The target is a RelE/StbE addiction module toxin from Methanomicrobiales: MSKFTLLISKGAERDLAQLPKFARRSLEVAFAELELLENPREKLGPLKGRAKGLYSLRTGEYRAILEIFDNKLMLLVIEAGHRKTIYRKYQS

The starting binder is a nanobody (VHH): QLQLVESGGGLVQAGGSMRLSCAASGSFGNGPAGWHRQAPGKQRELVAAIVGDLTSYDDSVKGRFTISRDNTKNTVYLQMNSLKVEDTAVYYCARVRRGVTSYRYWGQGTQVTVSS

Computed backbone of the complex, before any changes:
């Protein structure tokens, strides 16, 4: 039985469309891998500081930022991009 | 009503080949599907995944295993070549049916034993 549904926000869809094709494909595969896992947190890195409560999914130099809703069994991708761009937003 | 039926496991000589099948009683479309394996004393690990026409593999099986899908038969396959003793495990099919709420379904598992 599936534990979590992965959804991509409209903002994240636009982010993915702006990425190089290879990066978008890598993230899409990584998203599918999350949906196949019993515990998706095993492949996610929790963010700290003011981004506490959010998670990052990494593939090469690229990142997706996710929110996890345990009560709805939902993973929401809220942002995606190159690691430098992503971490600048969440470290400043 | 949705069921996953795994087949194709068994005993095989090292260096040999084997094809696992995961047939579903209903359509899963182009949603995620994958093969996991669990060796004795180890955690279950995802070894291959497919979504649409995109695939991924664990480094330990890359180049030897191929995941594929035939949507007309509602079946996902794992072709395993150049098998090694360390590939010995129970292999589980996982498939995700997407919708308003997505559900991941598991098969019962099929034993693959690679003898030297």
């Amino acid at each position: 039985m599936s534990k979590f549904t992965l959804l991509i926000s409209k903002g994240a869809e636009r982010d993915l469309a702006q990425l190089p094709k290879f990066a978008r494909r890598s993230l899409e595969v990584a998203f599918a891998e999350l949906e196949l896992l019993e515990n998706p947190r095993e492949k996610l890195g929790p963010l700290k500081g003011r981004a506490k409560g959010l998670y990052s999914l990494r593939t090469g130099e690229y990142r997706a930022i996710l929110e996890i809703f345990d009560n709805k069994l939902m993973l929401l991708v809220i942002e995606a991009g190159h690691r430098k761009t992503i971490y600048r937003k969440y470290q400043s | 009503q949705l069921q996953l039926v795994e087949s194709g496991g068994g005993l095989v000589q090292a260096g040999g080949s084997m094809r696992l099948s995961c047939a579903a009683s209903g359509s899963f479309g182009n949603g995620p599907a994958g093969w996991h394996r669990q060796a004795p004393g180890k955690q279950r690990e995802l070894v291959a995944a497919i979504v649409g026409d995109l695939t991924s593999y664990d480094d330990s099986v890359k180049g030897r295993f191929t995941i594929s899908r035939d949507n007309t038969k509602n079946t996902v396959y794992l072709q395993m070549n150049s098998l090694k003793v360390e590939d010995t495990a129970v292999y589980y099919c996982a498939r995700v049916r997407r919708g308003v709420t997505s559900y991941r379904y598991w098969g019962q598992g099929t034993q693959v034993t690679v003898s030297s």

The site consists of a helical stretch of the target, from Arg25 to Leu36, the loop residues Leu37 and Glu38 that follow it, and the N-terminal segment from Met1 to Thr5. The nanobody meets it with its CDR loops and part of its framework. Numbering runs sequentially along each chain and follows no antibody scheme.

All structures here are predicted, and the binding outcomes are computed from them, not measured. Each mutant is built on and compared with the best design so far, called the template.

We begin with p.Ala33Met in CDR1, where the alanine only grazes target Leu36. The predicted change in binding is a large decrease. The mutant has no reliable placement on the target, so its contacts cannot be read. A long methionine may need more room than this position offers.

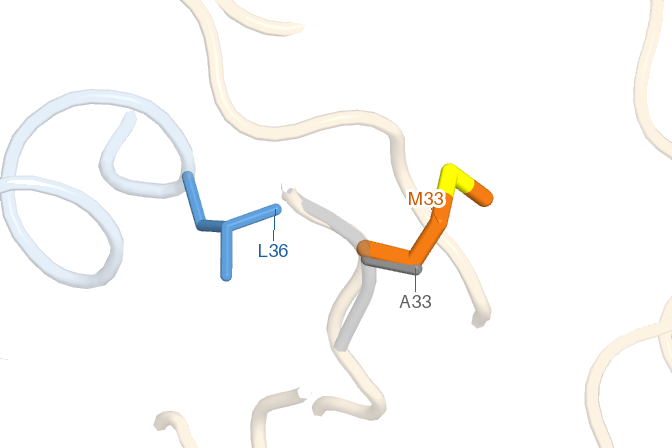
Close-up of p.Ala33Met laid onto the template's pose, with the old side chain gray, the new one orange and target Leu36 blue. Only one of the repeated predictions is pictured each time, with dashes for its possible hydrogen bonds; some don't hold up in repeat predictions, and the text doesn't count them.

Next door, p.Gly34Asn replaces a glycine that also brushes target Leu36. The consequence is that predicted binding worsens sharply, and no dependable complex emerges. Glycine fits tight spaces and unusual backbone angles, and either property could matter here.

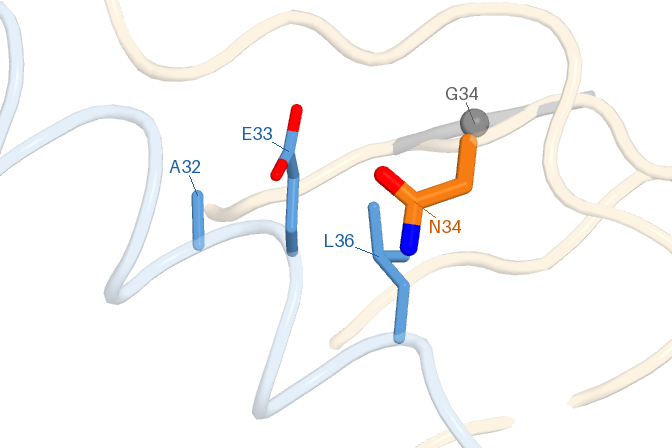
The edit p.Gly34Asn on the template's pose, with target Ala32, Glu33 and Leu36.

In p.Pro32Asn + p.Arg104His, the CDR1 proline being replaced rests on target Ala32 and Leu36. The CDR3 arginine hydrogen-bonds to the target backbone at Met1 and Leu37 and lies against Lys3, Leu36 and Glu38. Modelled engagement of the target wanes greatly, leaving the pose uncertain. Losing either proline's nonpolar ring or arginine's reach could be responsible.

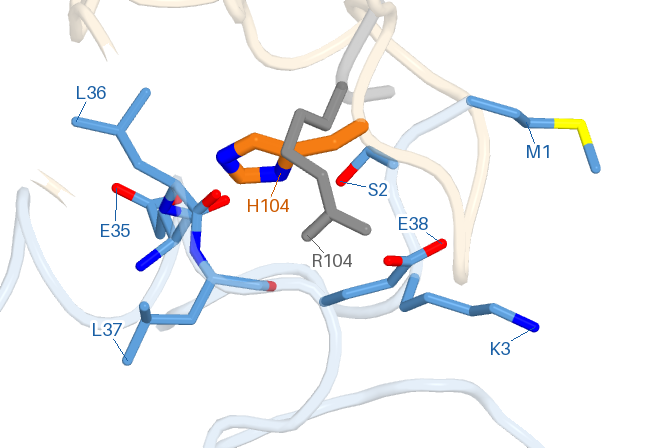
The edit p.Arg104His on the template's pose, with target Met1 to Lys3 and Glu35 to Glu38.

The mutant p.Leu54Trp + p.Arg104Tyr changes the same arginine along with a CDR2 leucine that leans on target Arg25 and Val29. The computed change in binding is a steep decrease, with no trustworthy arrangement of the two chains. Either aromatic ring might fit poorly, and this pair alone cannot tell us which.

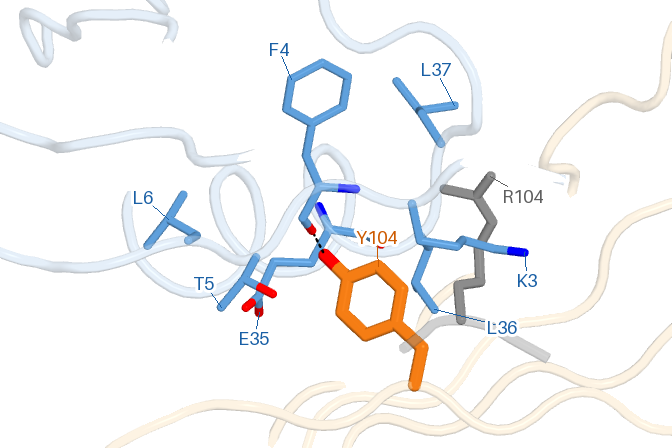
The edit p.Arg104Tyr, with target Lys3 to Leu6 and Glu35 to Leu37.

At the base of CDR3, p.Ala94Tyr replaces an alanine in marginal contact with target Leu36. With this edit, predicted binding becomes much worse. The nanobody cannot be placed with confidence, plausibly because a bulky ring crowds the space that receives the target's leucine.

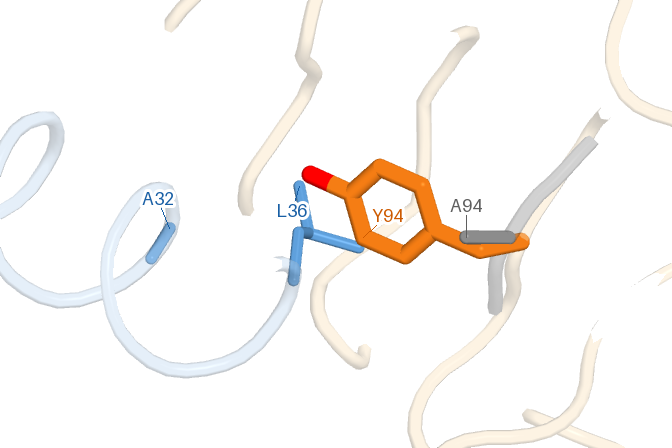
The edit p.Ala94Tyr on the template's pose, with target Ala32 and Leu36.

Now take p.Gly31Asp + p.Arg104Tyr. The CDR1 glycine has no lasting contact with the target, while the arginine spans the target's N-terminus and the end of its helix. Predicted engagement intensifies greatly, and both edits enter the template.

Binder Tyr104 lies against target Lys3 and Leu36 and hydrogen-bonds to the Leu36 backbone, and binder Val96 now reaches that leucine too. Tyrosine may suit this spot because its ring covers nonpolar atoms while its hydroxyl can bond to exposed backbone. Binder Asp31 makes no persistent contact, but it could influence loop shape, so neither edit can claim the gain alone.

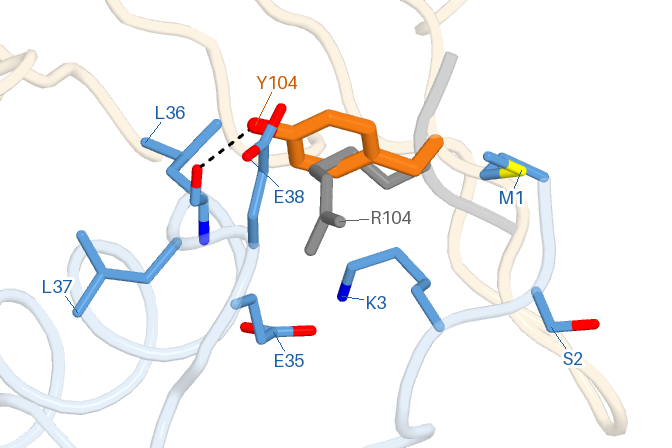
The edit p.Arg104Tyr, with target Met1 to Lys3 and Glu35 to Glu38.

On this template, p.Val51Ile + p.Ser102Ile alters a CDR2 valine that sits against target Ala32 and Val29, and a CDR3 serine that touches target Thr5 and bonds to it through its own backbone. The expected change in binding is a large decrease, and the pose is unresolved. A backbone hydrogen bond does not require serine, but a branched side chain might disturb its geometry. Extra bulk at binder position 51 is another candidate.

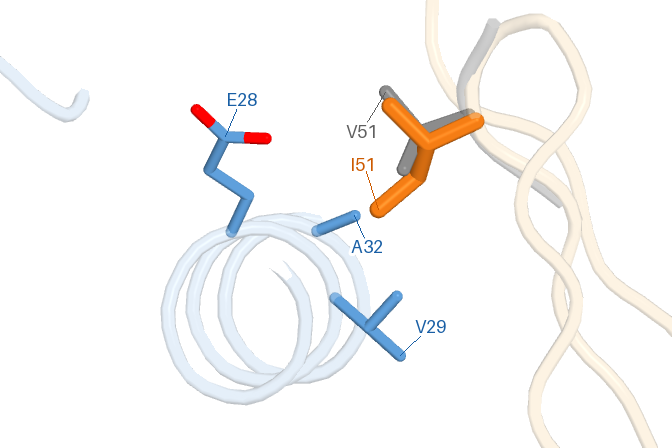
The edit p.Val51Ile on the template's pose, with target Glu28, Val29 and Ala32.

The edit p.Leu54Trp now comes alone, replacing the leucine that meets target Arg25 and Val29. Its consequence is far worse predicted binding. Tryptophan touches the same target residues, so the contacts do not explain the loss, although a broad, rigid ring may fit the helix less well. This suggests that Trp54 also contributed to the earlier loss when it was introduced with Tyr104.

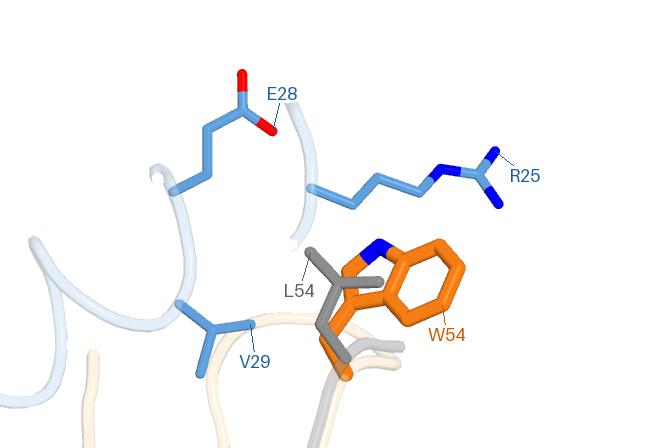
The edit p.Leu54Trp, with target Arg25, Glu28 and Val29.

In CDR3, p.Arg98Lys keeps the positive charge of an arginine that forms a salt bridge with target Glu35. Modelled engagement falls off sharply. Lysine retains the bridge, rests against Glu35 and adds a hydrogen bond to the backbone of target Leu6, but binder Val96 loses its contact with target Leu36. Perhaps the shorter side chain shifts the loop to reach its partner, at the expense of nonpolar packing.

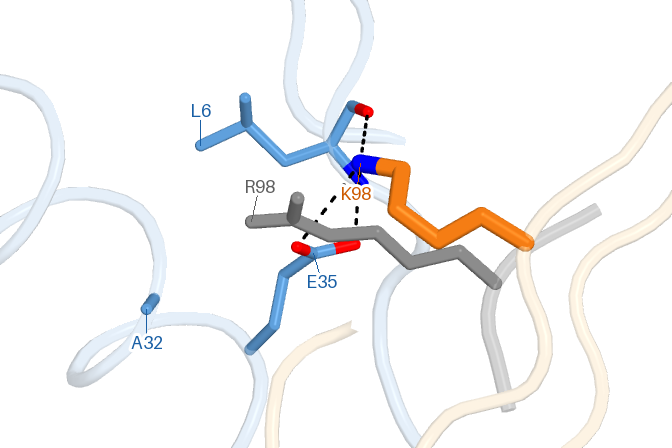
The edit p.Arg98Lys, with target Leu6, Ala32 and Glu35.

With p.Val51Leu we return to the valine lying on target Val29 and Ala32. The predicted change in binding is a decrease. Leucine keeps target Ala32 but trades Val29 for Glu28, while binder Leu46 gains a contact with target Leu37. The longer side chain seems to overshoot a nonpolar patch that valine matches.

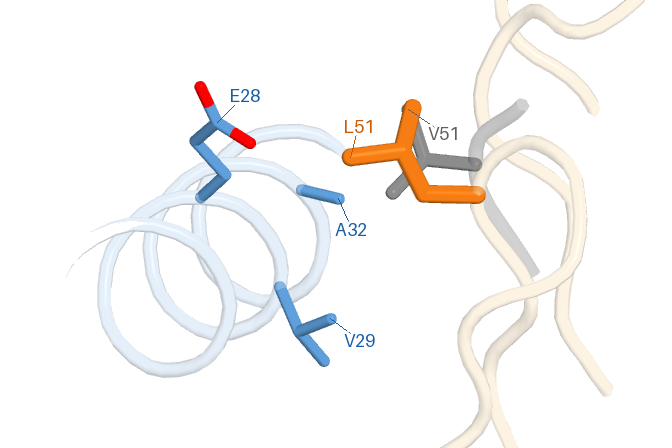
The edit p.Val51Leu, with target Glu28, Val29 and Ala32.

The pair p.Ala49Ile + p.Ser102Gly changes a CDR2 alanine that lightly touches target Glu33 and Leu36, and the serine beside target Thr5. Here binding is computed to worsen greatly, and no convincing pose is found. Isoleucine could crowd the helix, glycine could loosen CDR3, or both could happen.

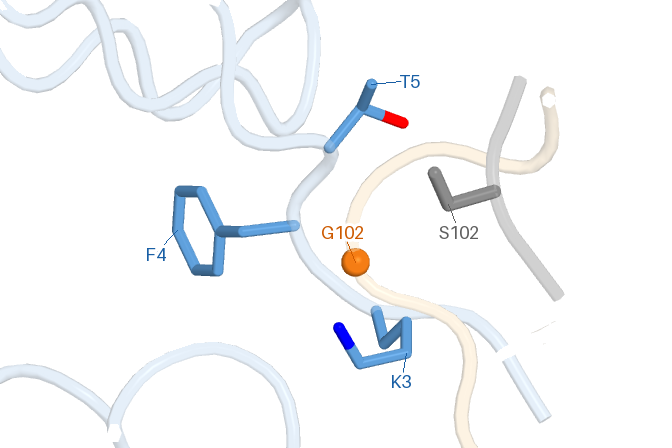
The edit p.Ser102Gly on the template's pose, with target Lys3, Phe4 and Thr5.

The edit p.Arg98Glu reverses the charge of the residue paired with target Glu35. Predicted engagement wanes steeply, with no reliable complex to inspect. Repulsion between two carboxylates is the likely cause. Taken with the lysine mutant, this suggests that both the charge and the shape of arginine matter.

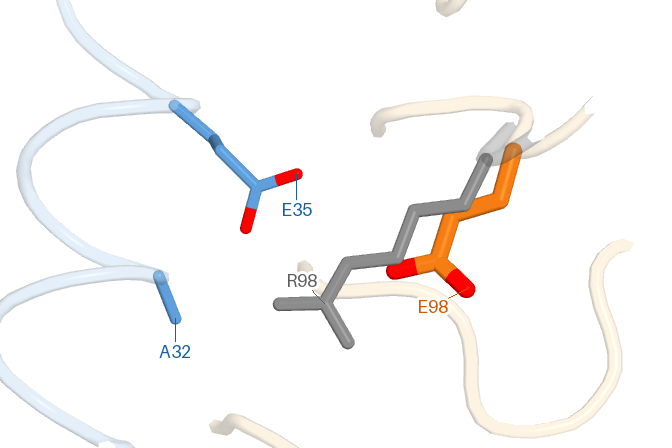
The edit p.Arg98Glu on the template's pose, with target Ala32 and Glu35.

In p.Ala49Tyr, the alanine that skims target Glu33 and Leu36 is changed by itself. The computed change in binding is a large decrease, and the nanobody's placement is uncertain. Alanine's light contact probably reflects a narrow gap that cannot hold a ring.

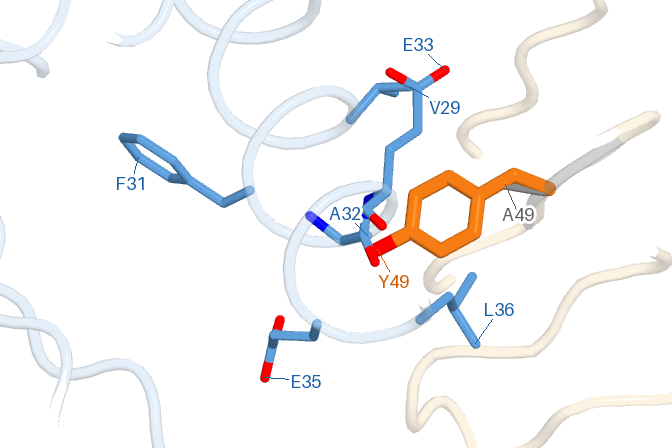
The edit p.Ala49Tyr on the template's pose, with target helix residues including Ala32, Glu33 and Leu36.

Next, p.Tyr103Lys replaces a CDR3 tyrosine that has no consistent contact with the target. The consequence is that predicted binding improves, and the edit joins the template. Lysine has no consistent contact either, so direct interactions do not account for the gain. An effect on loop conformation, or longer-range attraction to the site's glutamates, is possible.

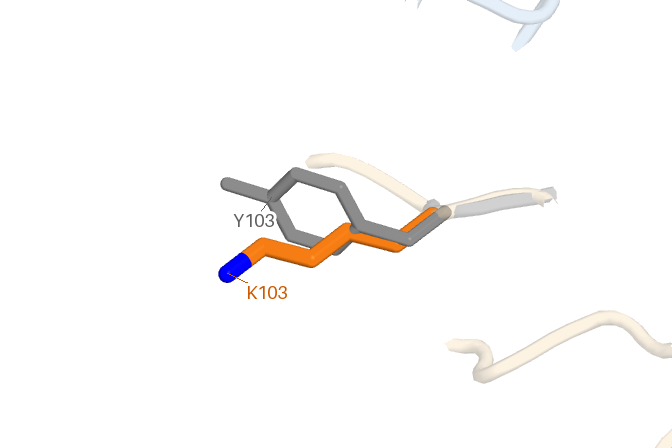
The edit p.Tyr103Lys, with no target residue near enough to be drawn.

The mutant p.Ala33Trp + p.Ala49Lys enlarges two alanines that graze target Leu36, the second also brushing target Glu33. Expected engagement drops greatly, and no credible pose remains. Lysine might in principle pair with that glutamate, but crowding is the simplest reading, and it fits the earlier mutants at both positions.

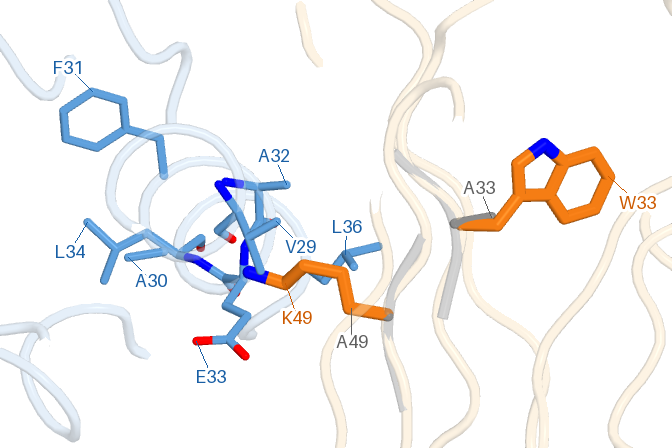
The edits p.Ala33Trp + p.Ala49Lys on the template's pose, with target Val29 to Leu34 and Leu36.

In CDR2, p.Thr55Tyr replaces a threonine in glancing contact with target Val29. The predicted change in binding is essentially none, and the template keeps its threonine. Tyrosine likewise only skims Val29, while binder Trp106 picks up a contact with target Met1. This side chain probably points away from the interface, where bulk costs little and adds little.

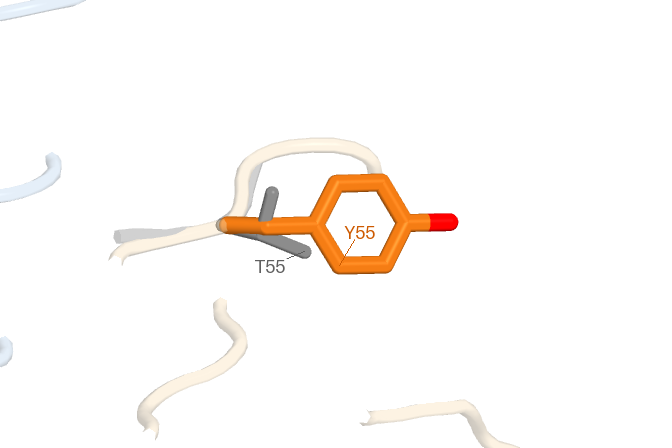
The edit p.Thr55Tyr, with no target residue close enough to be shown.

In p.Arg95Ile + p.Ser102Phe, both in CDR3, the arginine has no sustained target contact and the serine adjoins target Thr5. With these edits, modelled binding worsens greatly, and the complex is poorly defined. The arginine may support the loop, or phenylalanine may be too large beside the target's strand. The two effects cannot be separated.

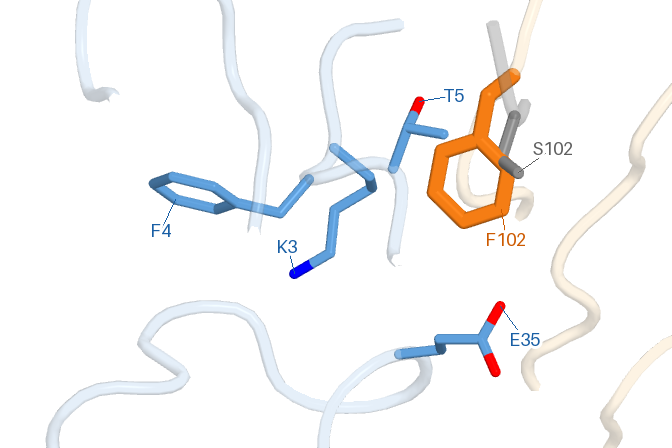
The edit p.Ser102Phe on the template's pose, with target Lys3, Phe4, Thr5 and Glu35.

The best design overall carries p.Gly31Asp + p.Tyr103Lys + p.Arg104Tyr and is predicted to bind far better than the starting nanobody: QLQLVESGGGLVQAGGSMRLSCAASGSFGNDPAGWHRQAPGKQRELVAAIVGDLTSYDDSVKGRFTISRDNTKNTVYLQMNSLKVEDTAVYYCARVRRGVTSKYYWGQGTQVTVSS

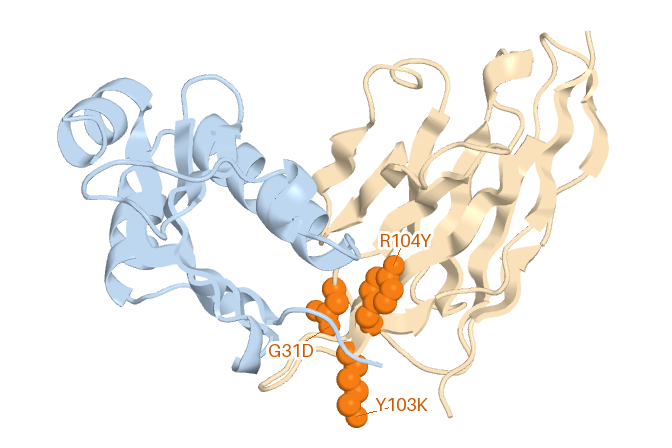
The whole final complex, with the target pale blue, the binder pale orange and the side chains that differ from the start as orange spheres.

What the predictions favor against this target is a close fit around its Leu36. In the final model, binder Pro32, His36, Leu46, Val96 and Tyr104 surround that leucine, and His36 also hydrogen-bonds to its backbone. Tyr104 extends over target Met1 and Lys3, and is favored together with binder Asp31. Binder Lys103 is favored as well, although neither it nor Asp31 holds a steady contact.

Along the target's helix, the predictions prefer modest aliphatic side chains, with binder Val51 on target Val29 and Ala32, and binder Leu54 on target Arg25 and Val29. The target's glutamates take polar partners: Glu35 pairs with binder Arg98, Glu38 with binder Arg44, and Glu33 with binder Ser56. Of these, only Arg98 is tested, and even lysine is a poor substitute. Binder Ser102, whose backbone bonds to target Thr5, is prudent to keep, although it is only ever changed alongside another residue.

The predictions disfavor added bulk at binder Ala33, Gly34, Ala49 and Ala94, all close to target Leu36, as well as leucine at binder position 51, tryptophan at 54 and a negative charge at 98. Around the target's Leu36, they favor leaving small residues small, even where those residues seem to contribute little contact.